# Side-chain replacements in a minibinder against a bacterial phosphoesterase

The target is a bacterial phosphoesterase.

Target sequence: MKIGVISDTHLSAPSGLTSSITHWLRNSRTLDEIRNILATYFAGVERIIHAGDFVDETVVEMLQEFAPLEAVHGNADGPQIQKRFPSHKILELGGFRIGLTHGDGAPHGIMGRVRQHFDQVDAIVFGHTHQPLNMRHNGILYFNPGSPTDRLFAPCHSIGMLELTQSIRGELICL

Starting binder sequence: GDFENYEKAYTILDKVDAGEFDVSDPDDYRMIMQVIDFYKSKGKDNIPLMIFLIFLILKAELNQ

Structure prediction before any mutation:
Amino acid sequence: MKIGVISDTHLSAPSGLTSSITHWLRNSRTLDEIRNILATYFAGVERIIHAGDFVDETVVEMLQEFAPLEAVHGNADGPQIQKRFPSHKILELGGFRIGLTHGDGAPHGIMGRVRQHFDQVDAIVFGHTHQPLNMRHNGILYFNPGSPTDRLFAPCHSIGMLELTQSIRGELICL
Amino acid sequence: GDFENYEKAYTILDKVDAGEFDVSDPDDYRMIMQVIDFYKSKGKDNIPLMIFLIFLILKAELNQ
Repeated sequence: MKIGVISDTHLSAPSGLTSSITHWLRNSRTLDEIRNILATYFAGVERIIHAGDFVDETVVEMLQEFAPLEAVHGNADGPQIQKRFPSHKILELGGFRIGLTHGDGAPHGIMGRVRQHFDQVDAIVFGHTHQPLNMRHNGILYFNPGSPTDRLFAPCHSIGMLELTQSIRGELICL
Repeated sequence: GDFENYEKAYTILDKVDAGEFDVSDPDDYRMIMQVIDFYKSKGKDNIPLMIFLIFLILKAELNQ
């Protein structure tokens, strides 16, 4: 079972010159560019996970073109996204329990902070830091796909994949 | 740390998008100056952002 994983897209519809500039300052890619990337990398996935900070509902609609979406909201998401998705949840997929939450605070100590939401999980998928992470610690896979768009502080642009076989494995895809 | 200043940069841009950023507000002025000083210490790390932040300050001064 293959699951596409994306987070911290931060895509919005600019409403004038100022918002077009601020959007460009923080984002290296448009919605259409992300759609084209996902047509390559998320082809044939059975689910998509978005770990929060969409920001616009058009991102939800675009992701749903590829596969059923599982998501949480993040700190940048507005009321419509917050009503649609919870702050955290547990997914039961491929015989695994996957905790899903956006995360908070600095990158240092983030694994401990996201862990606090979940008991008895095989993996925790999160975002927030815009820093990709694929690390197993104390039997739990900690997976952050990074951000495909962030121009301000992401060390690179990335998405992710989870593969569920006899084990759960993560893959980071550098864009 | 560095992450806090990156978050301030996002906060400034979010407030600008919402029409809520006001250079005459002492808290907003301190925040934009902290981010400018941070990116200056990084050298070349984000020249377009620096130009935009300086523009926000200059725009407010010209509208006095």

All structures and binding effects described here are computed predictions, not experimental measurements.

## L13G and F52D

Together, L13G and F52D are predicted to impair binding. In the starting design, binder L13 and F52 both rest against target T22 and L25, with F52 also reaching target I21. The candidate cannot be placed reliably. Glycine removes a side chain and aspartate adds charge, so both probably cost nonpolar packing.

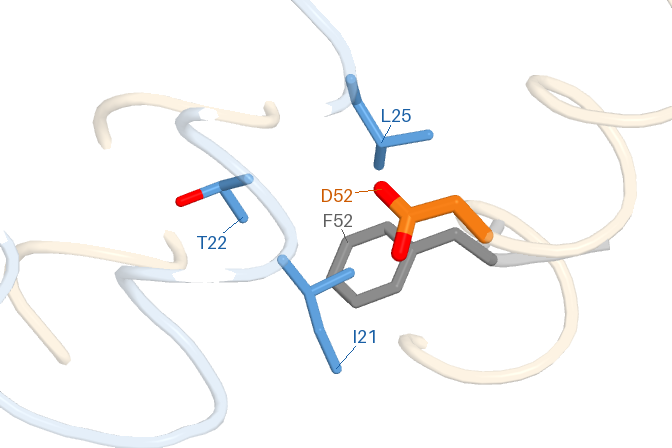
F52D overlaid on the starting pose near target I21, T22 and L25, with the old side chain gray, the new one orange and target residues blue. Here and below, any dashes link polar atoms that lie close in one sampled model; the text follows the consensus of the predictions, so the two can differ.

## Y6L and A9F

The candidate carrying Y6L and A9F scores below the starting design. Binder Y6 originally lies against target F153, while A9 only grazes target L152. No dependable pose emerges, leaving lost aromatic packing and crowding by the new phenylalanine as possible causes.

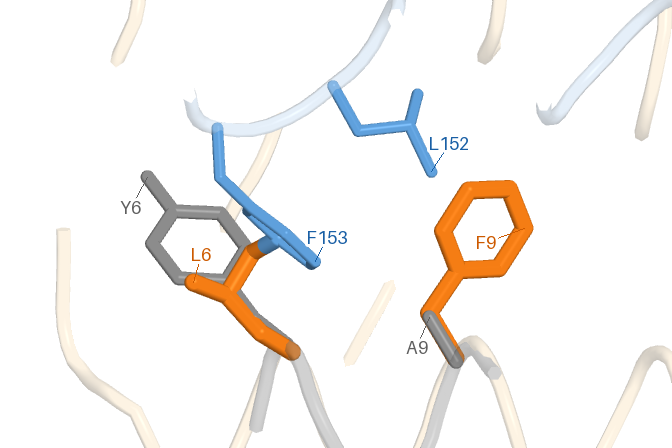
Y6L and A9F beside target L152 and F153.

## Y10R and P48A

With Y10R and P48A, predicted affinity rises sharply, and this candidate becomes the current lead. Binder Y10 hydrogen-bonds to target D150 amid broad packing, whereas R10 touches only target F153. Binder A48 gives up the proline's contact with target W24.

The pose also shifts: binder F3 trades target A106, T129 and F153 for Q131, while binder D17 and Y39 gain packing against target T22 and L152, respectively. These mixed changes do not readily explain the gain, and neither replacement can be credited alone.

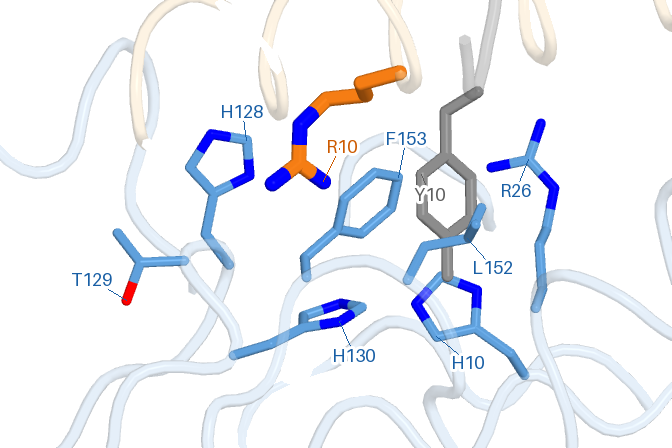
Y10R among target H10, R26, H128, T129, H130, L152 and F153.

## D17E and Y39V

Introducing D17E and Y39V makes the modelled interaction much weaker. In the current lead, binder D17 hydrogen-bonds to target T22 and forms a salt bridge with target R26, while binder Y39 bonds to the backbone of target L152. The new pose is uncertain, but glutamate may overreach, and valine has no hydroxyl to offer.

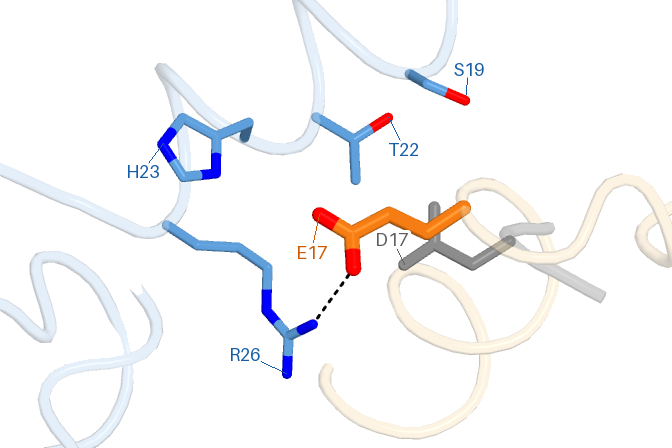
D17E near target S19, T22, H23 and R26.

## D14S and K44R

D14S with K44R gives a poorer predicted binder. Binder R44 gains a hydrogen bond to the backbone of target R151, a residue the lysine hardly reaches. However, target R26 loses its salt bridge to binder D14 and its backbone hydrogen bond with binder L13, which may outweigh that gain.

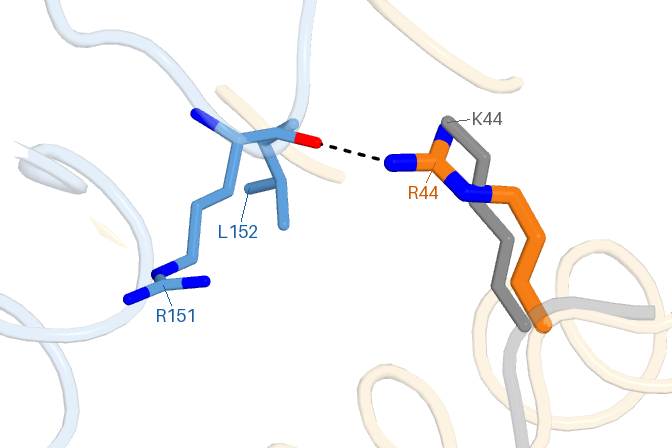
K44R beside target R151 and L152.

## K44D and I51H

Predicted affinity falls steeply with K44D and I51H. In the current lead, binder K44 brushes target R151 and binder I51 sits against target L25. The candidate has no reliable placement, though the more polar histidine plausibly makes a poor partner for leucine.

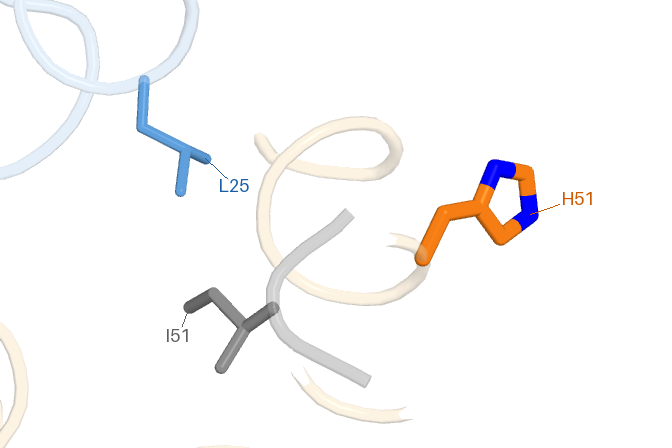
I51H overlaid on the current lead's pose beside target L25.

## L53I and I57E

The pair L53I and I57E scores below the current lead. Binder position 53 touches target I21 with either side chain, while E57 keeps target L17 but loses T18. Placing a carboxylate against a leucine may be the larger cost.

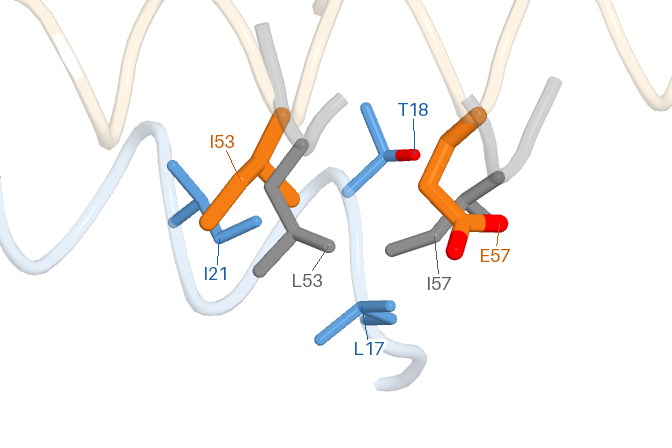
I57E and L53I near target L17, T18 and I21.

## E7I and R10K

E7I and R10K are together predicted to impair binding. Binder I7 settles against target P107, which the glutamate only skims, and K10 retains the arginine's contact with target F153. The contacts do not explain the decline.

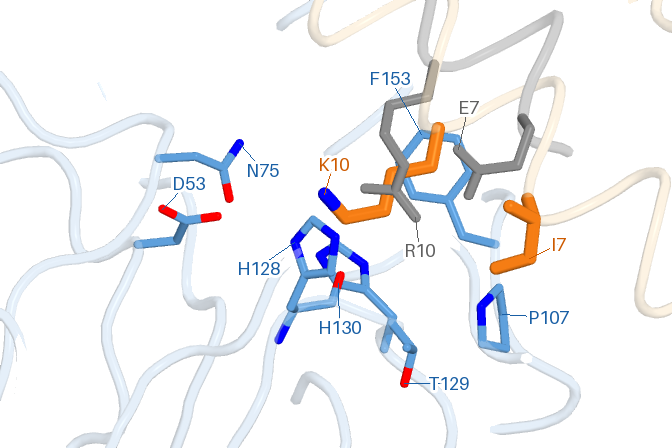
R10K and E7I among target D53, N75, P107, H128, T129, H130 and F153.

## L13F and I47L

Combining L13F with I47L yields a far poorer predicted binder. In the current lead, binder L13 nestles among target T22, L25, R26 and L152, and binder I47 meets target L25 and R151. No trustworthy pose results. Both replacements remain hydrophobic, which suggests that size or branching matters at one or both sites.

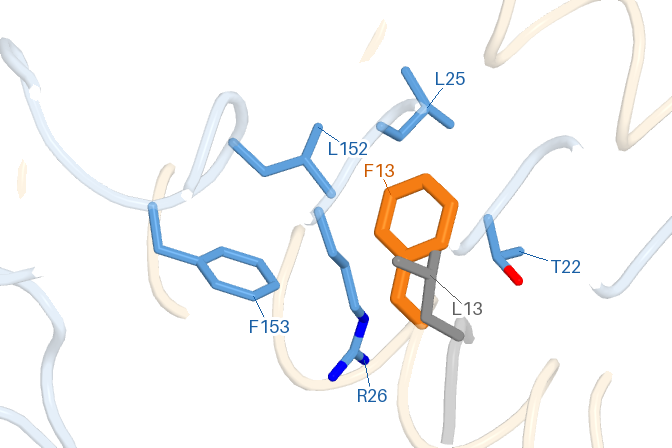
L13F among target T22, L25, R26, L152 and F153.

## D17F and M50L

The modelled interaction gets far weaker with D17F and M50L. Phenylalanine cannot reproduce the polar bonds from binder D17 to target T22 and R26. Branched leucine may also fit less well where the flexible binder M50 spans target I21, W24 and L25. Both explanations are tentative because the new pose is unresolved.

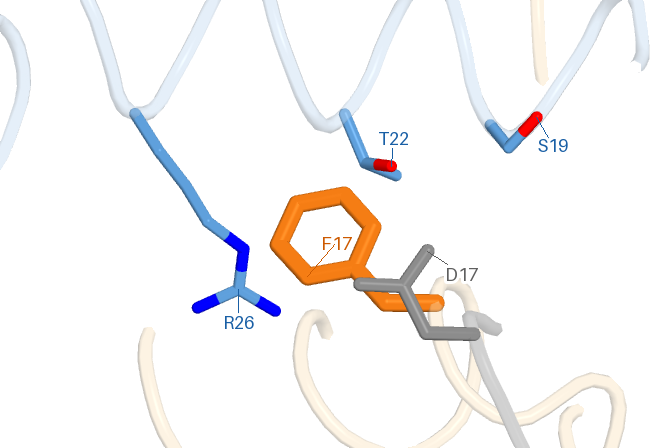
D17F overlaid on the current lead's pose near target S19, T22 and R26.

## Y39S and L58I

With Y39S and L58I, predicted affinity falls. Binder S39 loses the tyrosine's packing and backbone hydrogen bond at target L152, presumably because its hydroxyl cannot reach as far. Binder I58 makes only marginal contact with target T18, which the leucine rests against.

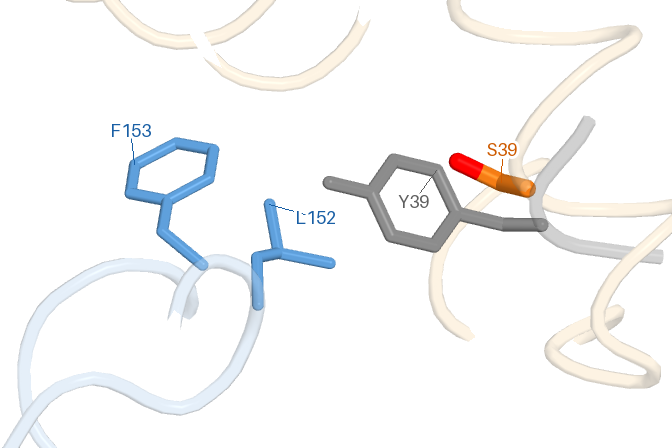
Y39S beside target L152 and F153.

## R10Y and I51F

R10Y and I51F are jointly predicted to improve binding, and both enter the current lead. The restored binder Y10 keeps contact with target F153, adds L152 and hydrogen-bonds to D150. Binder F51 retains target L25 and extends to L152. Elsewhere, binder F3 exchanges target Q131 for F153, N46 gains target W24, and I57 loses target T18. Fuller coverage of the hydrophobic target pair L152 and F153 may underlie the gain.

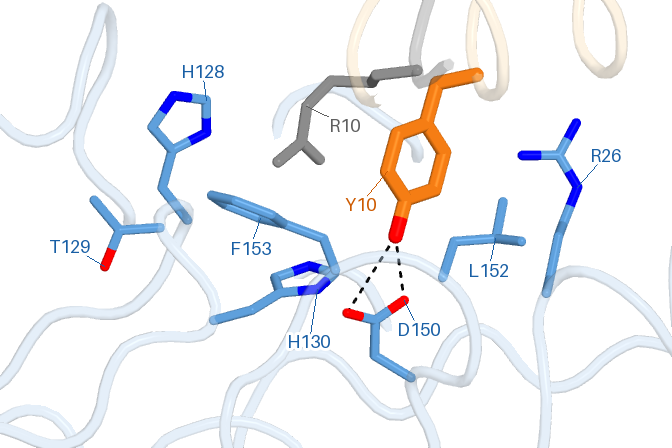
R10Y among target R26, H128, T129, H130, D150, L152 and F153.

## F3M and L13E

The candidate with F3M and L13E scores far below the current lead. It removes the ring of binder F3 from target P107 and F153, and introduces charge where binder L13 meets target T22, L25 and R26. Its placement is uncertain, but burying glutamate is probably costly even near an arginine.

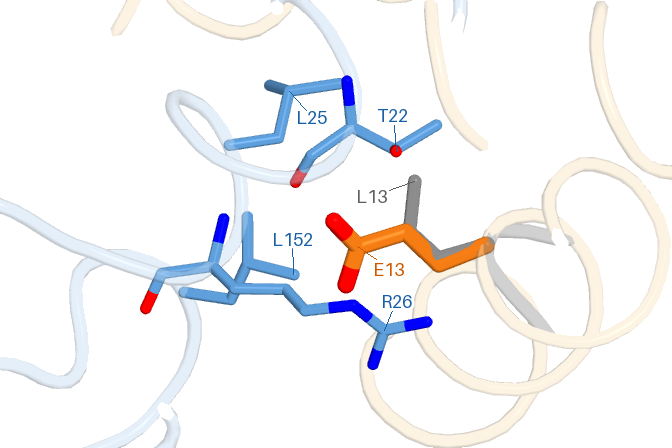
L13E overlaid on the current lead's pose near target T22, L25, R26 and L152.

## D14E and V16T

Predicted affinity is essentially unchanged by D14E and V16T, and neither is kept. Binder T16, similar in shape to valine, still contacts target T22. Target R26 loses its salt bridge to binder position 14 and its backbone hydrogen bond with binder L13, while binder I57 regains target T18. Those bonds to R26 thus appear dispensable here, so their loss may not fully explain the earlier D14S and K44R result.

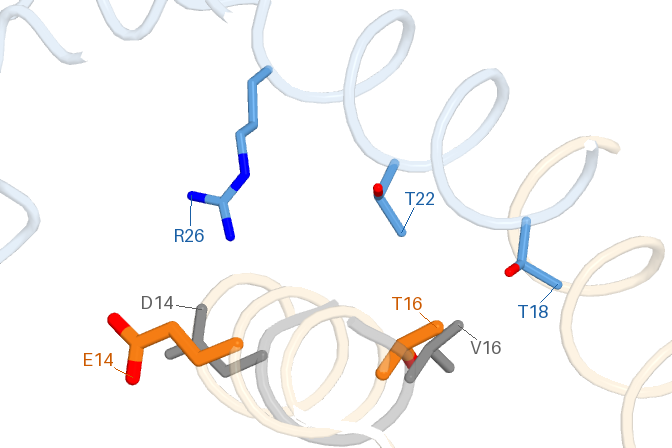
V16T and D14E near target T18, T22 and R26.

## F3W and Y10Q

F3W with Y10Q gives a better predicted binder, which becomes the current lead. Binder W3 keeps target P107 and F153 and adds A106, H128 and T129. Binder Q10 gives up the tyrosine's contacts with target D150, L152 and F153 for a hydrogen bond to target R26, and binder Y6 gains one to target H130. The larger indole plausibly fills the space between the target loops better, although its effect is not isolated.

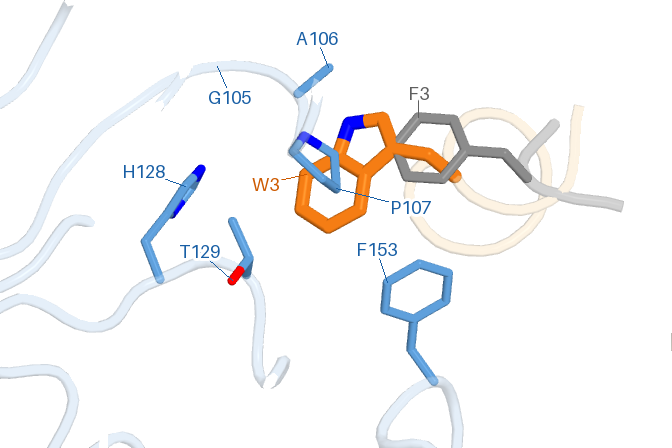
F3W among target G105, A106, P107, H128, T129 and F153.

## W3Y and F51R

W3Y and F51R are predicted to impair binding severely. They shrink the binder ring that spans the target loops and put a charge where binder F51 meets target L25. The candidate finds no convincing pose. As with I51H, a polar side chain may be unsuited to this leucine surface.

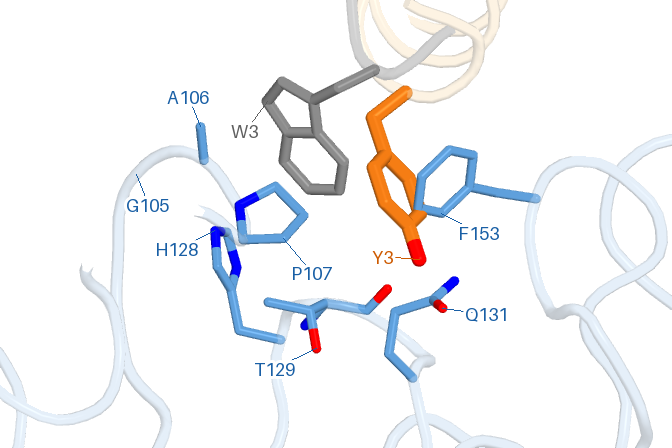
W3Y overlaid on the current lead's pose among target G105, A106, P107, H128, T129, Q131 and F153.

## W3H and I47W

The modelled interaction becomes much weaker with W3H and I47W. Of the tryptophan's partners, binder H3 retains only target P107. Binder W47 adds target W24 to L25 and R151, yet the hydrogen bonds from binder Y6, Q10 and Y39 to the target disappear. The smaller ring at position 3, the added bulk at 47, or both may disturb the fit.

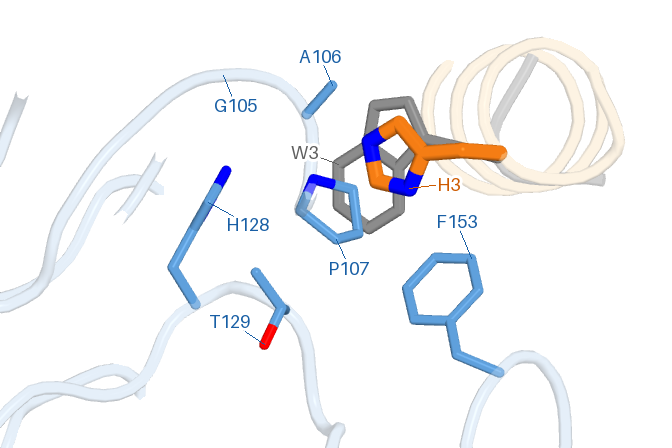
W3H among target G105, A106, P107, H128, T129 and F153.

## W3Y and I57M

Paired with I57M, W3Y scores below the current lead. Binder Y3 gains a hydrogen bond to the backbone of target G105 but loses target H128 and T129. Binder M57 extends from target L17 to T18 and I21, apparently without making up the difference. The decline is milder than with W3Y and F51R, suggesting that R51 adds a penalty or that M57 partly compensates.

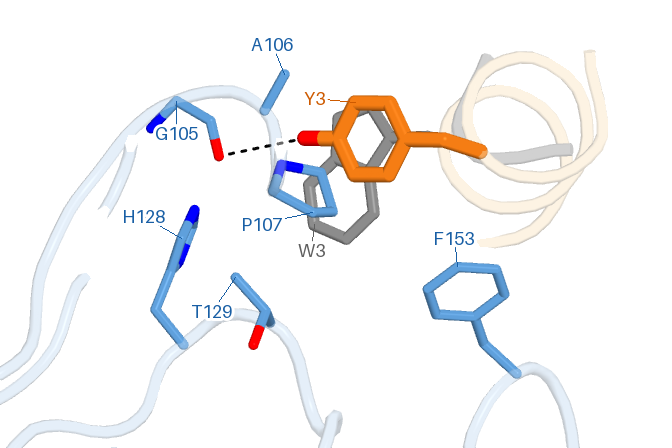
W3Y among target G105, A106, P107, H128, T129 and F153.

## The design with F3W, Y10Q, P48A and I51F

The best design overall carries F3W, Y10Q, P48A and I51F. It is a far better predicted binder than the starting design, and its interface is modelled with confidence.

Final binder sequence: GDWENYEKAQTILDKVDAGEFDVSDPDDYRMIMQVIDFYKSKGKDNIALMFFLIFLILKAELNQ

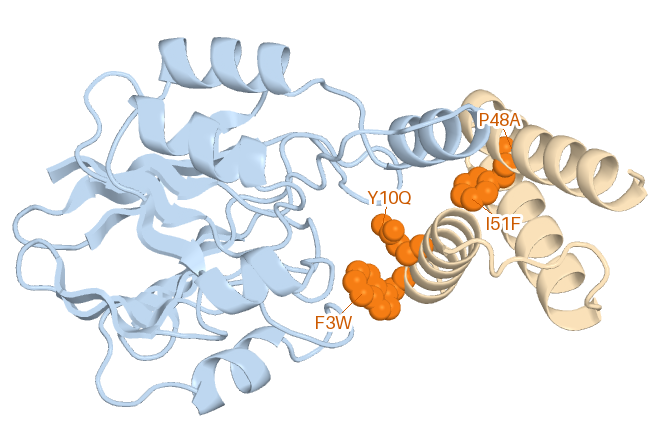
The final complex, with the target pale blue, the binder pale orange and side chains that differ from the start as orange spheres.

Because replacements come in pairs, preferences at single positions are inferences. At the target loops, the predictions favor binder aromatics: tryptophan at position 3 against target A106, P107, H128, T129 and F153, and tyrosines at 6 and 39 bonding to target H130 and the L152 backbone, respectively. Around target T22 and R26, they favor leucine at binder position 13 and aspartate at 17. Binder position 10 is more permissive, since arginine, tyrosine and glutamine each appear in an improved candidate, and positions 14 and 16 tolerate conservative replacements.

Along the helical target face of L17, I21, W24 and L25, the predictions favor the nonpolar binder residues I47, M50, F51, L53, I54 and I57. They disfavor charge against this face, smaller side chains at positions 3 and 39, and reshaping at 13, 17 or 47, even when the replacement is chemically similar.